An arginine, flanked along its helix by methionines, marks the binding site on this DUF218 domain-containing protein from Candidatus Sungbacteria. The starting design is a 70-residue minibinder with three helices. All structures and binding changes here are computed, not measured.

Target sequence: MLIICIALLARIYRQGSFSDIQKSDAIIVLGAAQRNGEPSPIFQARLDHAHKVYEQGYADSIIVTGGKVPGSPASDSAIGKVYLVRLGIPSNRIYIEEQSRTTLENLILARDIMEVQSLRSAILVSHDFHMMRARQMAHDLNIRVFPAPMLTKSRSVKLHYAMREVMVYAAYLLFHI

Starting binder: DEEINYFLSGSNPSDDADKIERALVNDDDDDDDDEELQELLARSMAKNFEIFGRLMAKEFGKHGLERLLR

This is the structural model for those sequences.
């Protein structure tokens, strides 16, 4: 048990720092929270990173994921789209899905958009500690992704999120959730 | 219900989420010496263990029942 947790934690750290941004059909921004019609700090940081990758010419489309929190008037992805339009990205270059509640669902529904729009590859934008699980899920879903991680410098904050990722990844391995 | 979904998404549903997220975004090495932040991280981790325990109990309950009904 403990050896498996240490091995997963080591993999999270190793794969989290791996960046391989290549010209692709789309950028996928994995969902996070919004607050009062604005992206949460994590979500805003991911959207800013995606905007940078887009402005560098690595993809012509952005897929923003994330559904609606009960009681919220809008989905996380809709809020993310508004944010990217304010940064200057044309509205017709941004696709959203508004049904997902988990990372696995983010990726399933992003894949559906890719199929409908004939997009064959994507740059995956997320934080370093999250990237191992997100890449594994993308691989299991047959989504061709190139990682574009956001690095976490705070050791204690990174460890906090990485330890949570061990638990969430265990749930994925056991129950495919 | 929604706590589990946020947990599985890698997000934090708790009151402390915004403060922890701001610490992540601010990219400050001094975070390791911030006693208030360390207390928030510990509380959030305790909550994460609680949510994980509820998730495991729920999922193992479903699988145990399924085997019994076979």

That arginine is the target's R164, which lies against the binder's F7. Each variant makes one substitution in the template, meaning the best binder so far.

## Variant 1: H63->W

Is H63->W, in the binder's third helix, predicted to be favourable for binding?

Prediction: Neutral, neither favourable nor harmful. Histidine rests against the target's F175, whereas tryptophan only grazes it. The larger ring finds no extra surface to cover, and the starting design remains the template.

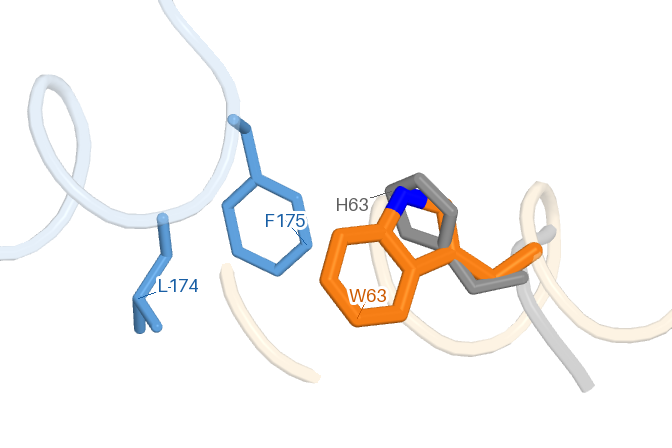
H63->W beside target L174 and F175, with the old side chain in gray, the new one in orange and target residues in blue. In every panel, a dashed line is a polar contact in that particular model; the description keeps to bonds found in a majority of the models.

## Variant 2: E50->S

Is modelled binding lower or higher after E50->S in the third helix?

Prediction: Neither; essentially the same. Neither glutamate nor serine keeps a steady contact with the target, so the lost charge probably has little to act on. E50 stays.

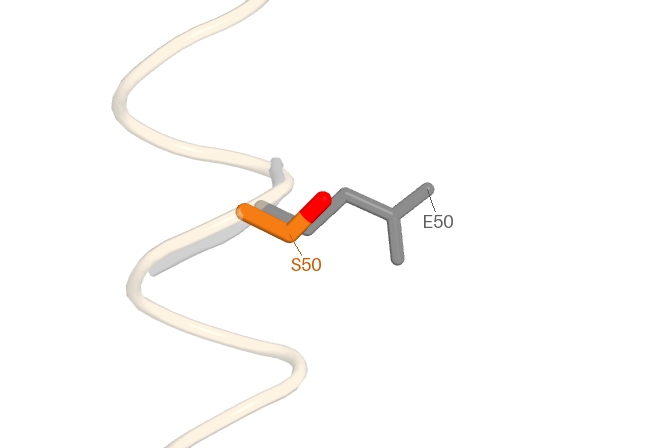
E50->S, with no target residue near enough to draw.

## Variant 3: V25->R

Is V25->R, in the second helix, expected to enhance or reduce affinity?

Prediction: It is expected to do neither. Valine touches the target's P41. Arginine keeps that contact, reaches target Q44 and A45, and hydrogen-bonds to Q44. The backbone at binder Y6 and F7 also gains hydrogen bonds to target R164. The cost of ordering a long, charged side chain may offset these additions. V25 stays.

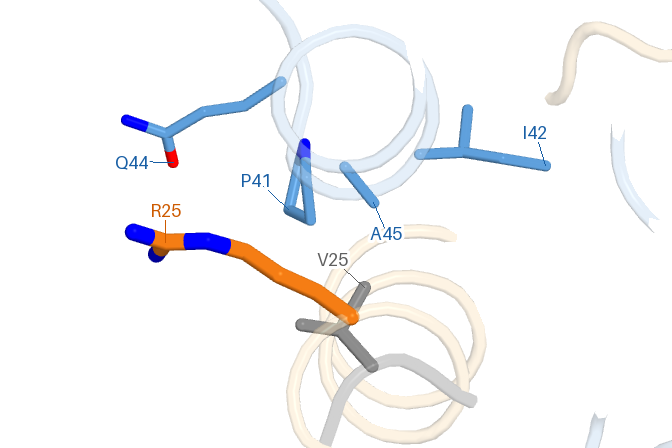
V25->R with target P41, I42, Q44 and A45.

## Variant 4: S44->G

What is the computed binding outcome of S44->G in the third helix?

Prediction: No meaningful shift. Serine hydrogen-bonds to the target's H160, while glycine, lacking a side chain, hardly meets it. That bond appears dispensable, perhaps because water can satisfy the same groups. The template is unchanged.

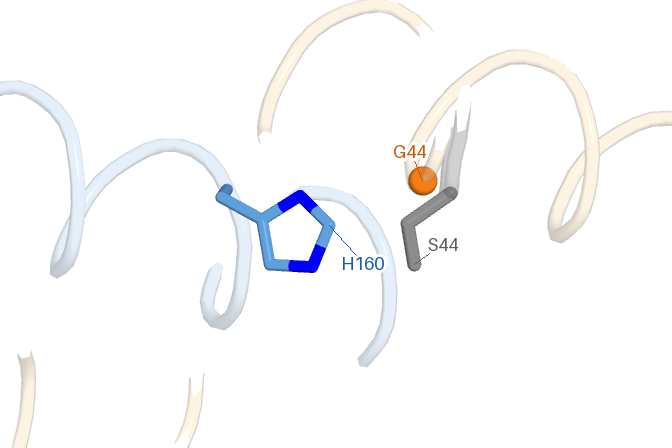
S44->G next to target H160.

## Variant 5: D18->L

Does the model count D18->L, in the second helix, as a favourable change?

Prediction: Yes, favourable. Aspartate lies against the target's R35 and forms a salt bridge with it. Leucine gives up the bridge but touches both R35 and target P41. An arginine's hydrocarbon stem and a proline ring are plausible partners for a nonpolar side chain, and leucine also suits a helix better than aspartate.

Other shifts may contribute. Binder S11 meets target A33, and the backbone of binder P13 hydrogen-bonds to R35. Target R164 gains a bond to the binder's backbone at F7, loses one at G10 and parts from binder N48. L18 enters the template.

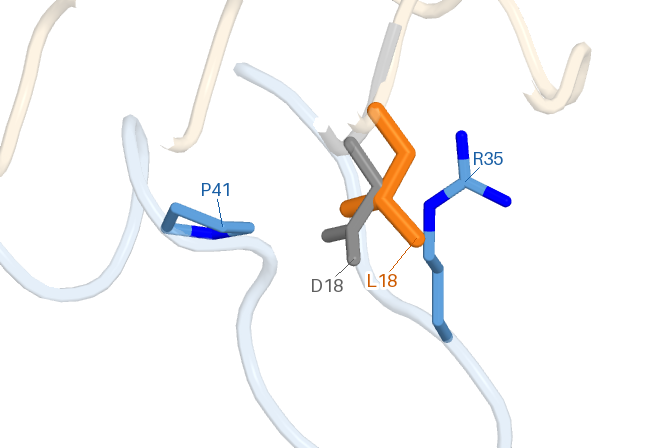
D18->L with target R35 and P41.

## Variant 6: S44->W

Does S44->W, in the third helix, lower or raise predicted binding?

Prediction: Neither; it stays about level. In this template, serine only brushes the target's H160. Tryptophan spreads across target H160, Y161 and R164. Binder L8 and G10 gain contacts, while binder S11 loses target A33 and binder I20 loses H160, so gains and losses may cancel. With glycine also neutral, position 44 seems indifferent to size. S44 stays.

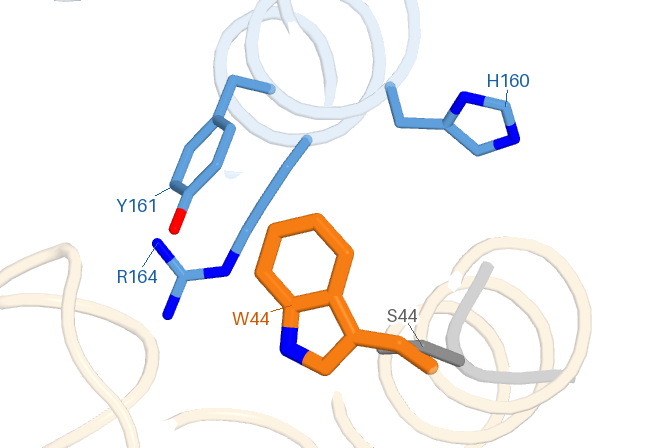
S44->W against target H160, Y161 and R164.

## Variant 7: S9->Q

Should S9->Q, in the first helix, be expected to enhance affinity or reduce it?

Prediction: Neither is expected. Serine makes only glancing contact with the target's R101 and R164. The longer glutamine hydrogen-bonds to the backbone of target G31, but that bond may simply replace one with water. The template keeps S9.

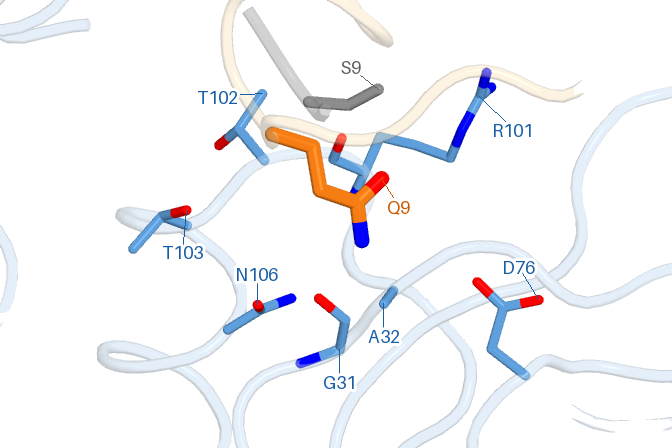
S9->Q among target residues including G31, R101, T102 and T103.

## Variant 8: M56->N

What does M56->N, in the third helix, do to modelled binding?

Prediction: Nothing appreciable. Methionine nestles against the target's A171 and F175, while the shorter, polar asparagine just skims target L174 and F175. The contacts do not explain why this costs so little, though binder L55, E59 and F60 also cover that end of the site. M56 stays.

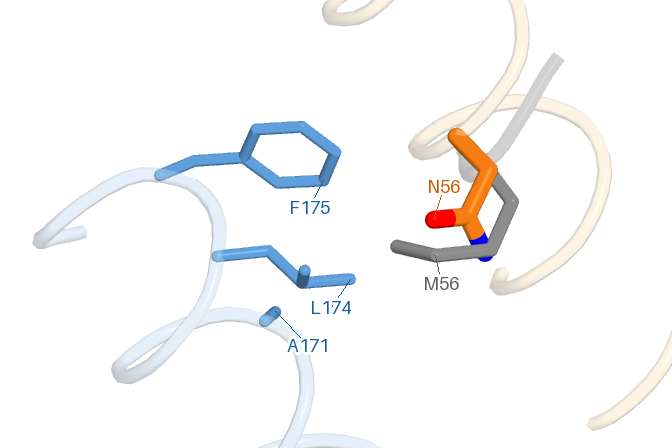
M56->N near target A171, L174 and F175.

## Variant 9: L24->A

Is L24->A, in the second helix, favourable for binding according to the model?

Prediction: Yes, it is favourable. Leucine reaches into a cluster of target residues: I42, H127, F129, T152, V157 and Y161. Alanine touches only I42. Nearby, binder V25 gains contact with I42, binder L18 moves from target P41 to S40, and binder D27 loses a hydrogen bond to the backbone of target K153.

Touching more residues need not mean fitting better. Leucine may crowd this space, with alanine letting the helix settle against target I42. A24 is carried forward with L18.

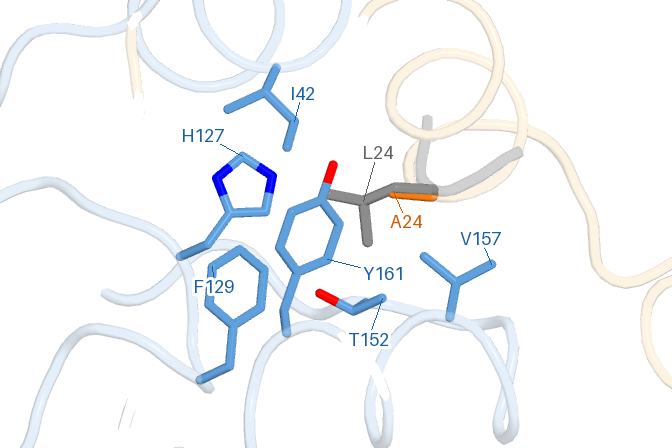
L24->A with target I42, H127, F129, T152, V157 and Y161.

## Variant 10: I51->T

After I51->T in the third helix, is computed binding lower or higher?

Prediction: Essentially the same. Neither isoleucine nor threonine holds a lasting contact with the target, so the added hydroxyl presumably leaves the interface undisturbed. I51 stays.

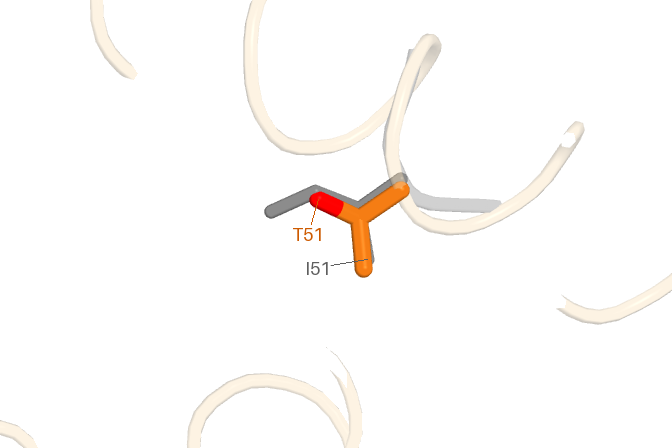
I51->T, with no target residue within drawing range.

## Variant 11: E21->Q

Is E21->Q, in the second helix, expected to be affinity-enhancing or affinity-reducing?

Prediction: Expected to be neither. Glutamate lies along the target's P41 and I42, hydrogen-bonding to target S40 and the I42 backbone. Glutamine preserves all of this and adds a bond to the backbone of target A32, while binder P13 gains contact with target V69. Shape and hydrogen bonding seem to matter more here than charge. E21 stays.

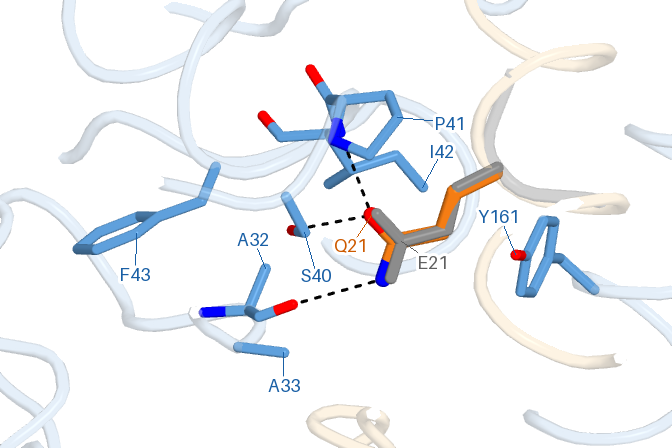
E21->Q with target A32, S40, P41 and I42.

## Variant 12: F49->I

What is the predicted binding outcome of F49->I in the third helix?

Prediction: No meaningful shift. Both side chains lean on the target's M167. A flexible methionine can adapt to different nonpolar shapes, which may make the aromatic ring optional. The template retains F49.

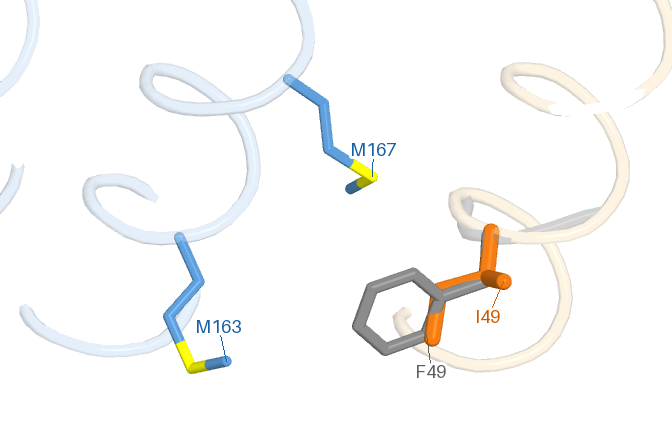
F49->I beside target M163 and M167.

## Variant 13: D31->A

Is D31->A, in the loop between the second and third helices, predicted to favour binding?

Prediction: Neutral, neither helpful nor harmful. Aspartate sits against the target's S154, whereas alanine scarcely reaches target S154 and S156. The binder's neighbouring D32 gains hydrogen bonds to S154 and the backbone of target R155, along with closer contact with R155, which may compensate. D31 remains.

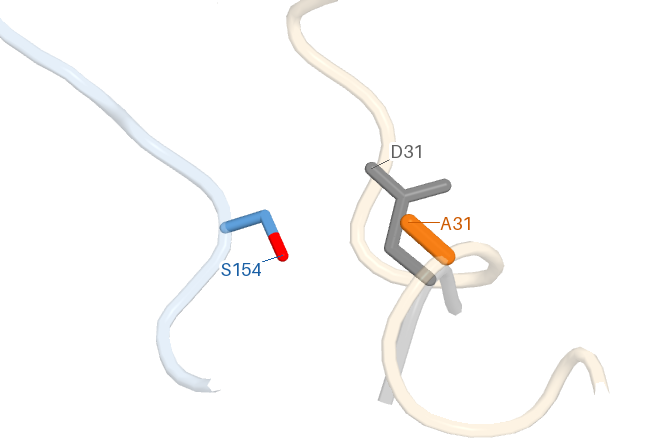
D31->A next to target S154.

## Variant 14: E21->Y

Is modelled binding lower or higher with E21->Y in the second helix?

Prediction: Lower. Tyrosine contacts the target's S40, P41, I42 and Y161, but loses glutamate's hydrogen bonds to S40 and the I42 backbone. Glutamine kept those bonds and was tolerated, so their loss, perhaps together with the ring's bulk, is the likely cost. E21 stays.

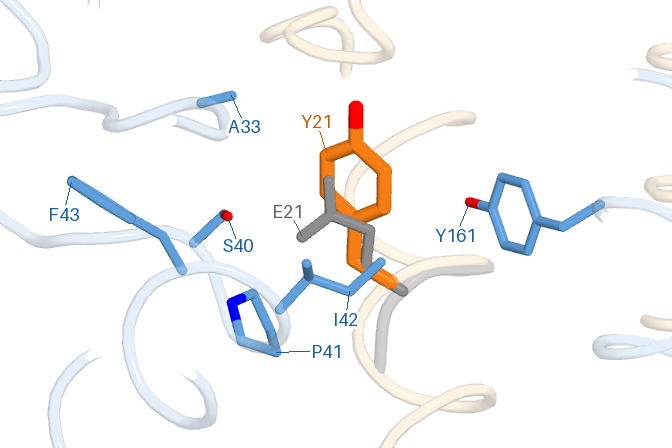
E21->Y with target S40, P41, I42 and Y161.

## Variant 15: D31->V

Is D31->V, in the binder's acidic loop, expected to enhance or reduce affinity?

Prediction: It is expected to enhance it. Valine, like aspartate, rests on the target's S154, but the loop's other contacts change. Binder D29 gains a salt bridge to target K153, and the backbone of binder D27 hydrogen-bonds to that lysine. Binder D32 gains a hydrogen bond to S154 and loses its salt bridge to target R155.

Alanine was neutral here, so removing the charge does not seem sufficient. Branched valine may both maintain the S154 contact and restrain the loop in a shape that suits K153. V31 joins L18 and A24 in the template.

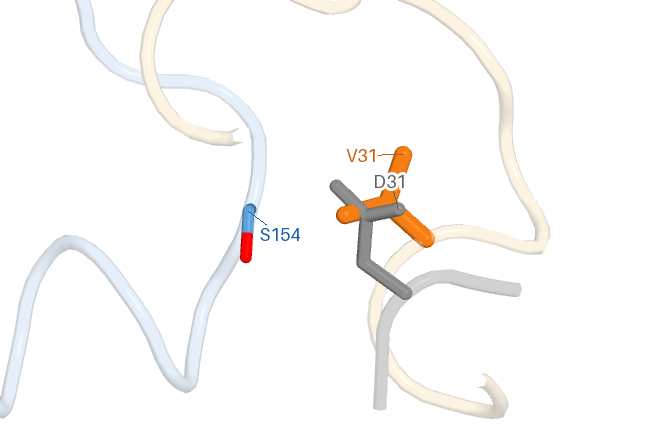
D31->V beside target S154.

## Variant 16: L37->F

What is the computed effect on binding of L37->F in the third helix?

Prediction: A reduction. Leucine only grazes the target's V157, and phenylalanine makes fuller contact with it. However, binder V31 loses target S154, and binder D29 shifts onto S154, giving up its salt bridge with target K153. Binder S11 trades a hydrogen bond to the target's A32 backbone for contact with A33, and binder V25 gains target A45. The ring may displace the loop at a cost greater than these gains. L37 stays.

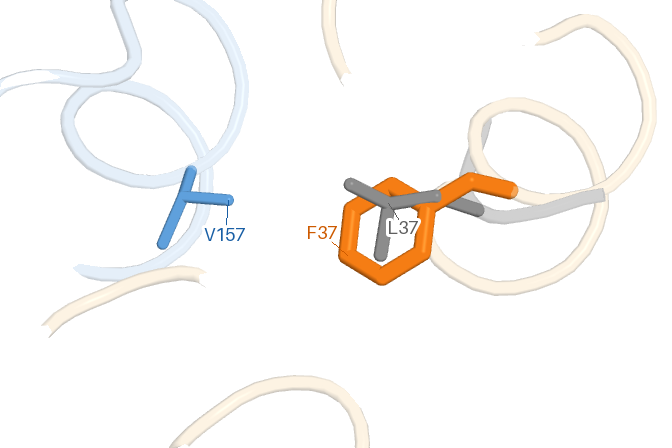
L37->F against target V157.

## Variant 17: M45->Q

Is M45->Q, in the third helix, a favourable change for predicted binding?

Prediction: Neutral. Methionine lies across the target's H160 and M163. Glutamine, of similar length, keeps both contacts and hydrogen-bonds to the side chain and backbone of H160, while binder S11 loses its bond to the target's A32 backbone. The new bonds may only repay the cost of taking an amide out of water. M45 stays.

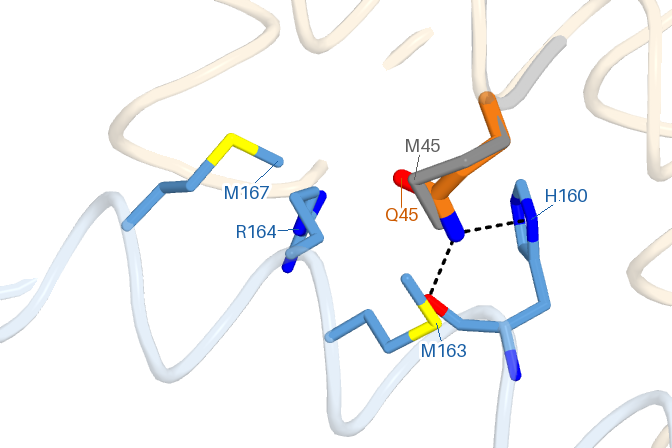
M45->Q with target H160, M163, R164 and M167.

## Variant 18: A24->I

Does A24->I, in the second helix, leave modelled binding lower or higher?

Prediction: Much lower. Alanine touches only the target's I42, while isoleucine also reaches target F129, V157 and Y161. Binder S11 gains target A33, but binder V25 loses I42, and binder D27 and D29 both lose their hold on target K153. Leucine also fared worse than alanine, suggesting that bulk here props the helix away from the target. Isoleucine's branching close to the backbone may add strain. A24 stays.

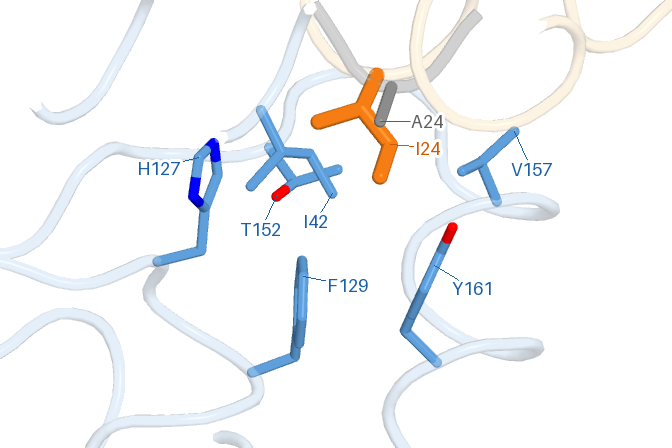
A24->I with target I42, H127, F129, T152, V157 and Y161.

## What the target wants

The best design carries D18->L, L24->A and D31->V. It is predicted to bind far better than the starting design, and its modelled interface is a confident one.

Final binder: DEEINYFLSGSNPSDDALKIERAAVNDDDDVDDDEELQELLARSMAKNFEIFGRLMAKEFGKHGLERLLR

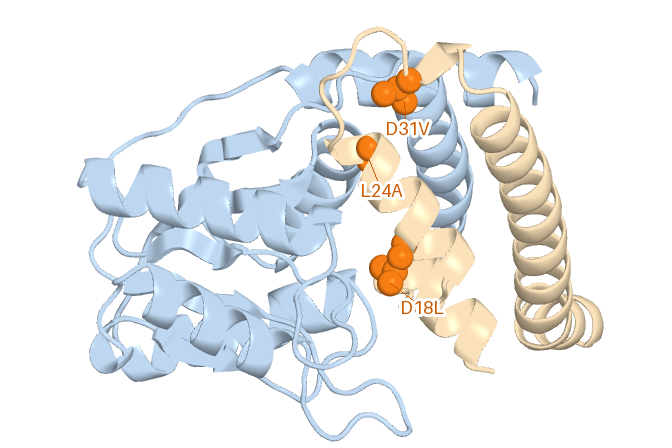
The final complex, with the target in pale blue, the binder in pale orange and side chains that differ from the start as orange spheres.

The predictions favour a close-fitting second helix. Binder position 18 does better with nonpolar leucine beside target R35, which pairs with binder D15 in the final model. Position 21 wants glutamate or glutamine to hydrogen-bond to target S40 and the I42 backbone. Position 24 wants a small side chain, alanine, against target I42. In the following loop, the predictions favour valine at 31 against target S154, with binder D27, D29 and D32 making polar contacts along target K153 to S156.

Nonpolar side chains cover much of the remaining site: binder F7 meets target R164, M167 and V168, binder L41 meets target V157 and H160, and binder F52 meets M167. These positions are untested, so their importance is inferred from contacts alone. Binder positions 9, 25, 44, 45, 49, 50, 51, 56 and 63 tolerate the substitutions tried, without gain.

The predictions argue against leucine or isoleucine at 24, tyrosine at 21 and phenylalanine at 37. On this target, they favour side chains that preserve the neighbouring fit and hydrogen bonds over those that simply touch more surface.